Designing a nanobody against a Fulvivirga helix-turn-helix transcriptional regulator

The target is a helix-turn-helix transcriptional regulator from the bacterium Fulvivirga; the chain used here may be one domain of a longer protein. Regulators of this family typically bind DNA through their helix-turn-helix. The binder is a nanobody of 119 residues.

Target sequence: MIKKTTLSEKVLHFRLLNNLSQADLGKKIEELTGETCDRHAISRYENGKRKIPVNYVPVLAHIFGVSINELFYSSKELKQQGSTDSLEVQIAEFKELAADNPSAISKKALEVIERAQIEIQDLKRQAKLYQKDAKKYKEELENIKPFIKKIGKYVEQMGAYTD

Starting nanobody: EVQLVESGGGVVQPGGSLRLSCAASGSTISNALMAWYRQAPGKQRELVALINPGGRTNSADSVKGRFTISRVNAKDTVYLQMNSLRPEDTALYYCYMVIKEEGALDSYWGQGTLVTVSS

Folding the sequences together gives this model.
Amino acid sequence: MIKKTTLSEKVLHFRLLNNLSQADLGKKIEELTGETCDRHAISRYENGKRKIPVNYVPVLAHIFGVSINELFYSSKELKQQGSTDSLEVQIAEFKELAADNPSAISKKALEVIERAQIEIQDLKRQAKLYQKDAKKYKEELENIKPFIKKIGKYVEQMGAYTD
Amino acid sequence: EVQLVESGGGVVQPGGSLRLSCAASGSTISNALMAWYRQAPGKQRELVALINPGGRTNSADSVKGRFTISRVNAKDTVYLQMNSLRPEDTALYYCYMVIKEEGALDSYWGQGTLVTVSS
Repeated sequence: MIKKTTLSEKVLHFRLLNNLSQADLGKKIEELTGETCDRHAISRYENGKRKIPVNYVPVLAHIFGVSINELFYSSKELKQQGSTDSLEVQIAEFKELAADNPSAISKKALEVIERAQIEIQDLKRQAKLYQKDAKKYKEELENIKPFIKKIGKYVEQMGAYTD
Repeated sequence: EVQLVESGGGVVQPGGSLRLSCAASGSTISNALMAWYRQAPGKQRELVALINPGGRTNSADSVKGRFTISRVNAKDTVYLQMNSLRPEDTALYYCYMVIKEEGALDSYWGQGTLVTVSS
């Protein structure tokens, strides 16, 4: 039975598919987080010898140009899951996971997630304003929904956030 | 459906060489990450080498300087040239393909080809 691909393996694969060296990826993470991330740190993340910090997950999704769900799941798995009704559950799970890694970087990752949620709500509001011609905004919402689903893997115990 | 078929495995003496081939069907490899993994009896699967679409490679420390991964996109085929073979290289060798599909990654495994290094 073939083992399911880990986040560490996903990061390695996305990095190589984006034609980035380990140093390139580390530099991009440093630019977005302010933390030093050299090629040795990337190597340890990719081989699983060091756990990828939760706050790096939205940063990695941004760098690779994918949703957080696409970072964690194959296209086959995403098609099987299918339902947007799980989005609030995924956000809650992400908040619980993120609570295990309290740091300044976790605070920055939460800020990125909060901005993404605000942007999603703004896109939903815009779509309602232009209901007759809302196909473009519906596409934008569909592109963002998988991102929110992957945020659910980084769950913090702050229930007030989802209100 | 994507299929990966390995060939070129066999029995070889220490210090010898083998060239493994992996032919893909059901998809091109031009935009895929291709890799070789191996699994010795009773051990975990381990990465041997990777090659990205642009030809950039990564190899495990245990095989650097001895094994070379390469690709010929026109043939949808990836190769593993294995030189200076050692008994610890004995394993089932798997071809592995990763392709980006609508943002997410899908992966595929071959059935494996057996390499035995013994005198």

The site combines the target's N-terminal loop (M1 to T6), the face of its first helix running from E9 to L17, and a second patch from F64 to L78. The helix offers greasy side chains (L12, F14, L16, L17) beside polar or charged ones (E9, K10, H13), while the second patch is more polar around E70, S74 and S75. In the starting model, the binder's L33, L50 and L105 covered the helix, its N52 hydrogen-bonded there, and its D106 held S75. Structures and outcomes alike are computed: a prediction model's view of the interface, not a laboratory assay, decides how each variant is judged.

The first variant carried K100→W, in CDR3. As a variant of the best design so far, it was predicted to be a far weaker binder of the target, so the starting design was kept. K100 had only grazed the target's F64 and V66, and the model could not place W100 with confidence. Swapping a charged side chain for a greasy aromatic one may not suit this spot, though the contacts alone don't show why.

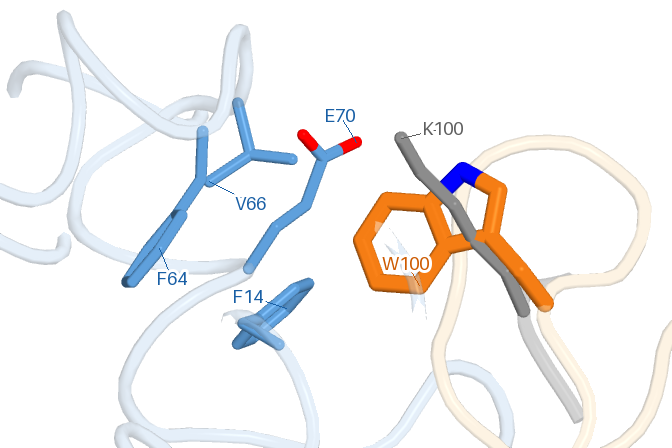
Close-up of K100→W laid onto the earlier design's pose, with the old side chain in gray, the new one in orange and target residues F14, F64, V66 and E70 in blue. Dashes in these pictures mark polar contacts in a single prediction; the text counts only contacts that most of the models share.

Next came P53→Y, in CDR2. Predicted binding after this mutation was far worse than that of the best design so far, and P53 stayed. The proline had rested against the target's L17, whereas the tyrosine found no reliable position. A likely reason is size: a long aromatic side chain may not fit where a compact ring did.

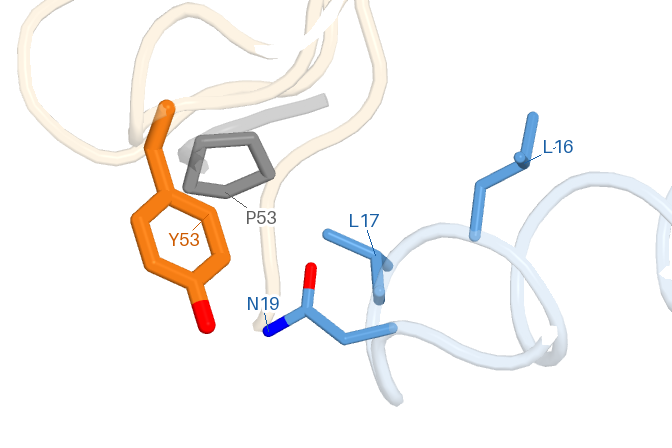
Close-up of P53→Y, with target residues L16, L17 and N19.

Two CDR2 mutations were then made together, N52→T and R56→N. Predicted binding worsened, and neither was kept. The side chain of N52 had hydrogen-bonded to the backbone of the target's L16 and to N19; R56 had touched S21 but sat near R15, which is also positive. Neither replacement was placed confidently. Losing the asparagine's amide may have hurt, but the pair can't be separated here.

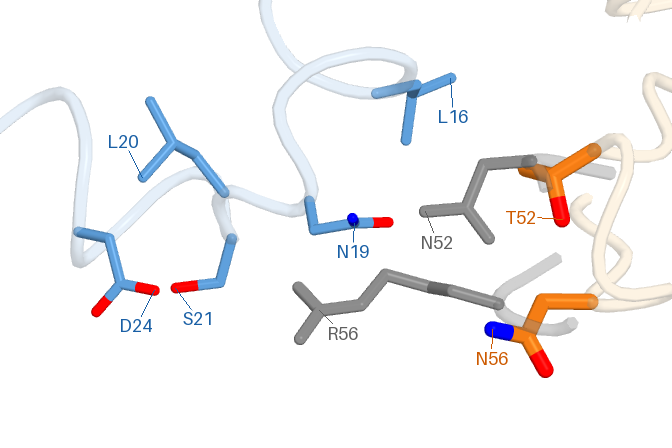
Close-up of R56→N and N52→T, with target residues L16, N19, L20, S21 and D24.

The next variant joined L50→F in CDR2 with Y96→T in CDR3. With these mutations, the association of the binder with the target seemed to improve by a large margin in the prediction, and the variant became the best design so far. F50 still covered the target's L16 but let go of L12, and T96 gave up the contact Y96 had made with H13. Elsewhere, the binder's Y37 now touched E9 and hydrogen-bonded to H13, and the side chain of R45 hydrogen-bonded to the backbone of K4. The two changes may have let the framework settle closer, but neither can be credited alone.

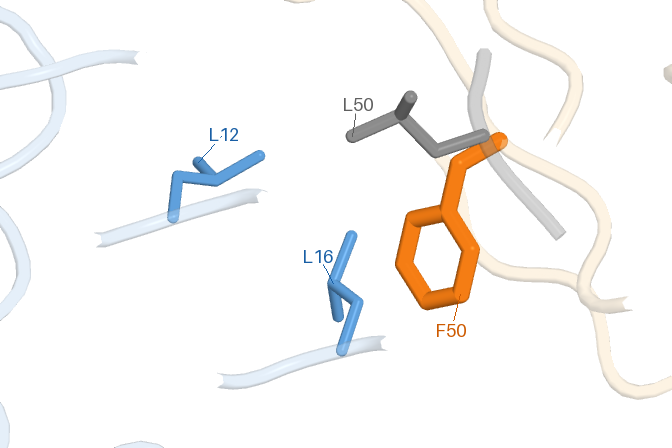
Close-up of L50→F, with target residues L12 and L16.

From this design, R56→L in CDR2 was paired with E102→D in CDR3. The variant was predicted to be about as effective a binder as the best design so far, which was left unchanged. R56 had by now only brushed the target's N19, and L56 had no lasting contact. At 102, both acids lightly touched E70 and K79. Little was at stake at either position, which probably explains the small effect.

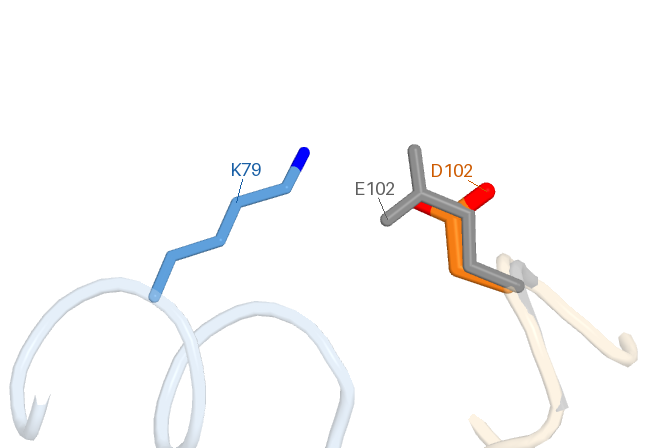
Close-up of E102→D, with target residue K79.

A104→D, in CDR3, was tried next. Predicted binding after it was far worse than that of the best design so far, so A104 remained. The alanine had nestled against the target's E70, S74 and S75; the aspartate could not be placed with confidence. Putting a negative charge beside E70, itself negative, is a plausible reason for the loss.

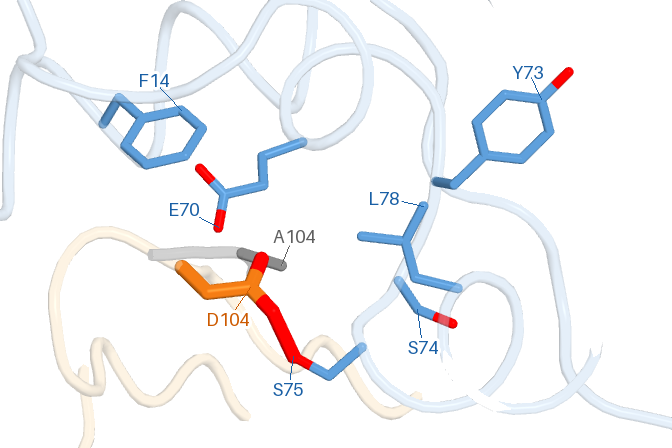
Close-up of A104→D, with target residues F14, E70, Y73, S74, S75 and L78.

The following variant combined P53→L in CDR2 with G103→Y in CDR3. Predicted binding worsened greatly, and both mutations were dropped. L53 only skimmed the target's L17. Y103 gained contacts with S75, L78 and K79, plus a hydrogen bond from its backbone to S75, but the binder's L33 lost H13 and A104 lost S75. A bulky side chain in place of glycine may have disturbed the loop, though the contact tally doesn't settle it and the two changes came together.

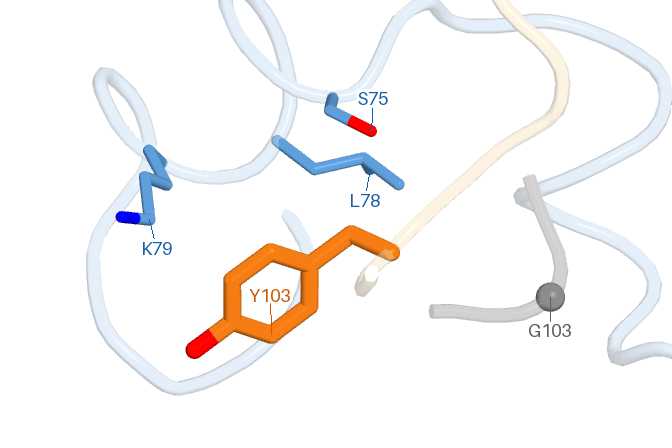
Close-up of G103→Y, the old binder laid onto the new pose, with target residues S75, L78 and K79.

Position 100 was revisited with K100→V. With this mutation, the association with the target seemed to deteriorate badly in the model, and the lysine was retained. V100 merely grazed the target's L17. L33 lost its contact with H13, Y37 moved from E9 to L12, and R45 lost its hydrogen bond to the backbone of K4. Since valine is far smaller than tryptophan, bulk alone can't explain both results; the loss of a polar side chain is the likelier common thread.

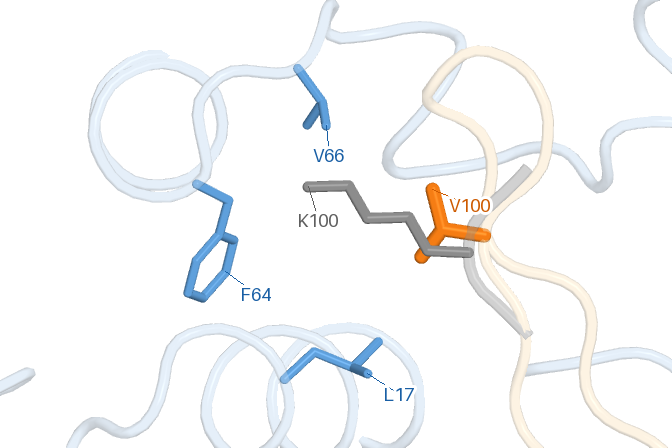
Close-up of K100→V, with target residues L17, F64 and V66.

K100→Q kept a polar side chain at the same place. This variant was predicted to be about as good a binder as the best design so far, which was not replaced. Q100 lightly touched the target's F14, L17 and V66, much as K100 had touched F64 and V66. The positive charge therefore seems dispensable here, while polarity appears to suit the position.

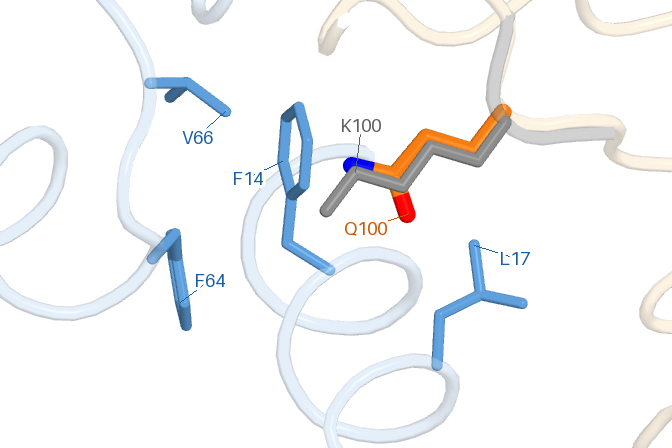
Close-up of K100→Q, with target residues F14, L17, F64 and V66.

R56→H, in CDR2, was next. Predicted binding was roughly on par with that of the best design so far, so R56 was left in place. The arginine had only brushed the target's N19, and the histidine made no lasting contact at all. The side chain probably sits too far out at the rim to matter much.

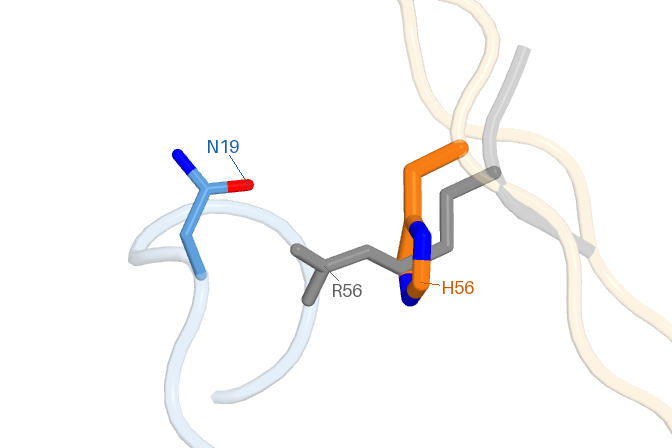
Close-up of R56→H, with target residue N19.

Two neighbors in CDR3 were then changed together, D106→K and S107→D. Predicted binding worsened greatly, and the variant was discarded. The side chain of D106 had hydrogen-bonded to both the backbone and the side chain of the target's S75, while S107 had grazed T5 and H13. Neither new residue was placed confidently. Reversing the charge at 106, close to the target's positive K76, may have cost that anchor, but this variant can't divide the blame.

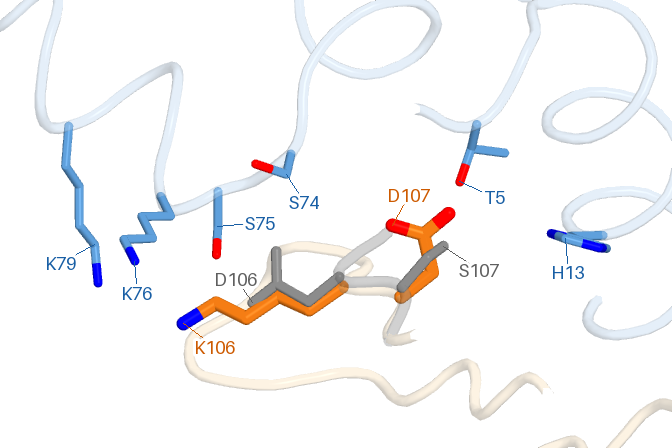
Close-up of S107→D and D106→K laid onto the earlier design's pose, with target residues T5, H13, S74, S75, K76 and K79.

L33→W in CDR1 and L105→I in CDR3 followed as a pair. With them, the association with the target seemed to deteriorate strongly in the prediction, and both leucines were kept. W33 still covered the target's L16 and L17 and I105 still met F14, but both positions lost H13. Binder residues E101 and A104 also lost contacts around S74 and S75. Neither replacement has leucine's shape, which may be what this greasy surface needs.

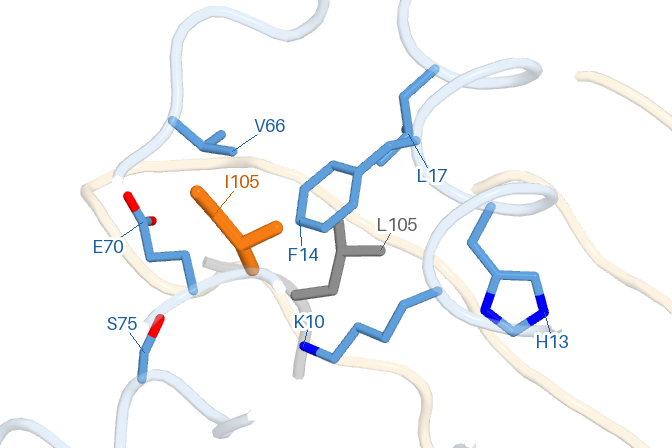
Close-up of L105→I, with target residues K10, H13, F14, L17, V66, E70 and S75.

Next, L33→V was joined with G103→P. The variant was predicted to be a far weaker binder than the best design so far, which stood. V33 reached only the target's L16, where L33 had also covered H13 and L17; a shorter side chain would be expected to cover less. P103 gained S75, L78 and K79, and the backbones of E101 and A104 hydrogen-bonded to S75. Those gains did not compensate, and the two mutations remain entangled.

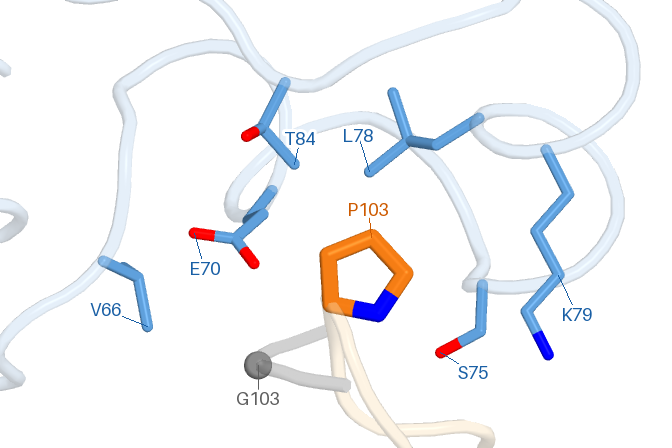
Close-up of G103→P, with target residues V66, E70, S75, L78, K79 and T84.

V98→T and L105→Y, both in CDR3, were then tried together. Predicted binding was worse than that of the best design so far, and neither was adopted. T98 gained a hydrogen bond to the target's H13 and touched F14. Y105 reached L17 and V66 and hydrogen-bonded to N18, but lost H13, while L33 let go of L17 and A104 of E70. The new contacts don't explain the loss; perhaps a larger, more polar side chain at 105 disturbed the greasy packing.

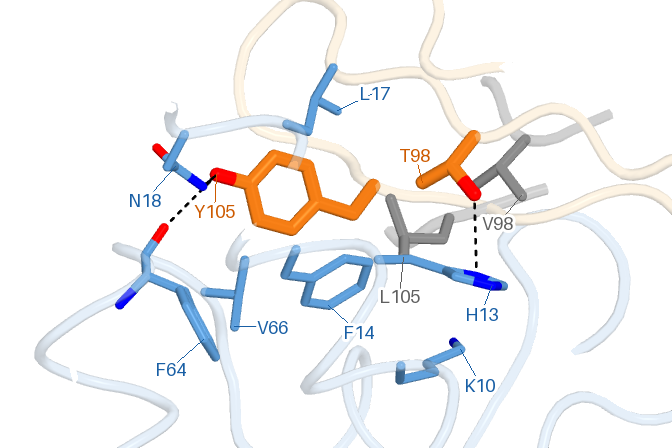
Close-up of L105→Y and V98→T, with target residues K10, H13, F14, L17, N18, F64 and V66.

E101→D came with L105→P. Predicted binding worsened, and the design was left as it was. E101 had touched the target's S75, but D101, one carbon shorter, made no lasting contact. P105 kept F14 and added L17 but gave up H13, and L33 lost H13 too. The shorter acid may simply fall short of S75, though proline at 105 could be equally responsible.

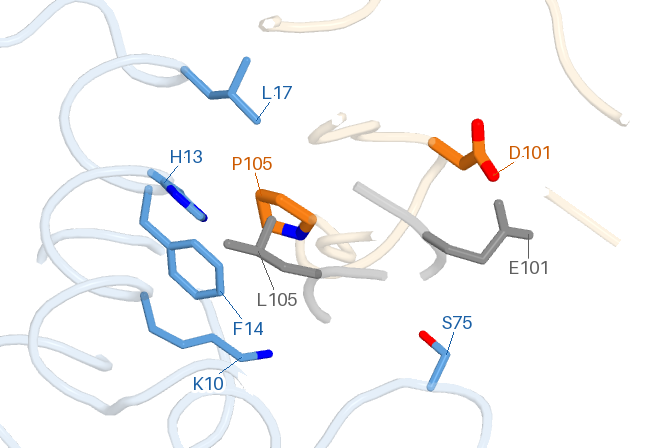
Close-up of L105→P and E101→D, with target residues K10, H13, F14, L17 and S75.

S107→D was now made on its own. With it, the association with the target seemed to improve in the prediction, and this variant became the best design so far. S107 had barely met the target's T5 and H13; D107 hydrogen-bonded to T5 and formed a salt bridge with K10. L105 also gained L17 and a backbone hydrogen bond to K10. A negative charge facing a lysine is a sensible reason. The result also suggests that D106→K did the harm in the earlier pair.

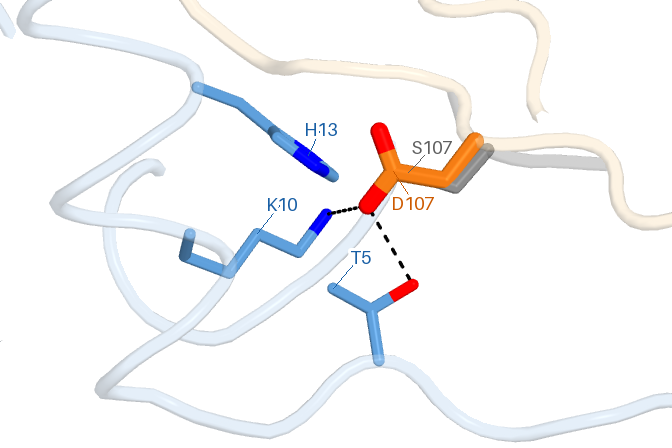
Close-up of S107→D, with target residues T5, K10 and H13.

The same position was then changed by D107→A. This variant was predicted to be a weaker binder than the best design so far, so D107 was kept. A107 only grazed the target's T5; the salt bridge with K10 and the hydrogen bond to T5 were gone, as was the backbone hydrogen bond from L105 to K10. Losing the charge and its polar partners is the likely cause.

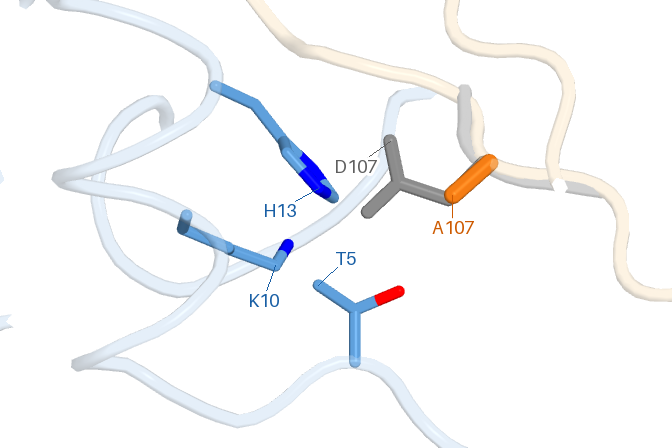
Close-up of D107→A, with target residues T5, K10 and H13.

The overall best was therefore the starting nanobody with L50→F, Y96→T and S107→D. It was predicted to bind far better than the start, through an interface modelled with moderate confidence.

Final nanobody: EVQLVESGGGVVQPGGSLRLSCAASGSTISNALMAWYRQAPGKQRELVAFINPGGRTNSADSVKGRFTISRVNAKDTVYLQMNSLRPEDTALYYCTMVIKEEGALDDYWGQGTLVTVSS

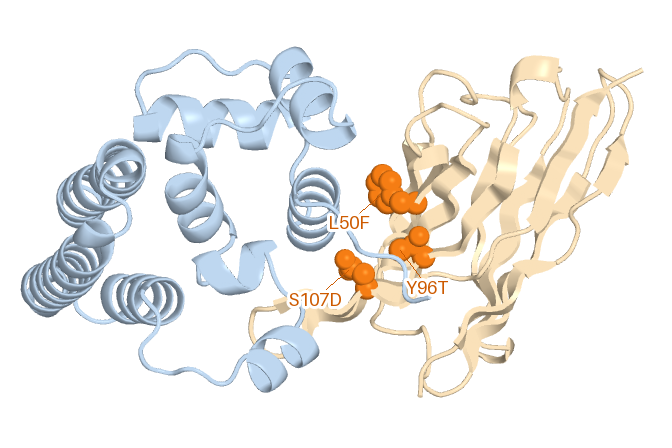
The whole final complex, with the target in pale blue, the binder in pale orange and the side chains that differ from the start as orange spheres.

For this target, the predictions favor a greasy center with polar anchors around it. Leucine at 33 and 105 covers the target's H13 and L17, with L33 also on L16 and L105 on F14; every replacement tried at either position came out worse, though always alongside another mutation. Phenylalanine at 50 goes with the largest gain, shared with threonine at 96. Keep proline at 53: tyrosine alone was far worse, and leucine failed in a pair.

Around that center, acids do the anchoring. D107 has the clearest support, since serine and alanine were both predicted to be weaker against T5 and K10. D106 holds S75, and lysine there looks harmful. N52 is best kept for its hydrogen bond to N19, although its only test came in a pair. In the framework, R45 pairs with E9 and Y37 bonds to H13, contacts worth preserving.

Avoid an acid at 104, where small alanine fits beside E70, and be wary of replacing G103, since tyrosine and proline each came in a losing pair. Position 100 should stay polar: glutamine matched lysine, whereas tryptophan and valine were far worse. Position 56 tolerates leucine or histidine with little predicted change, so it is a reasonable place to adjust other properties.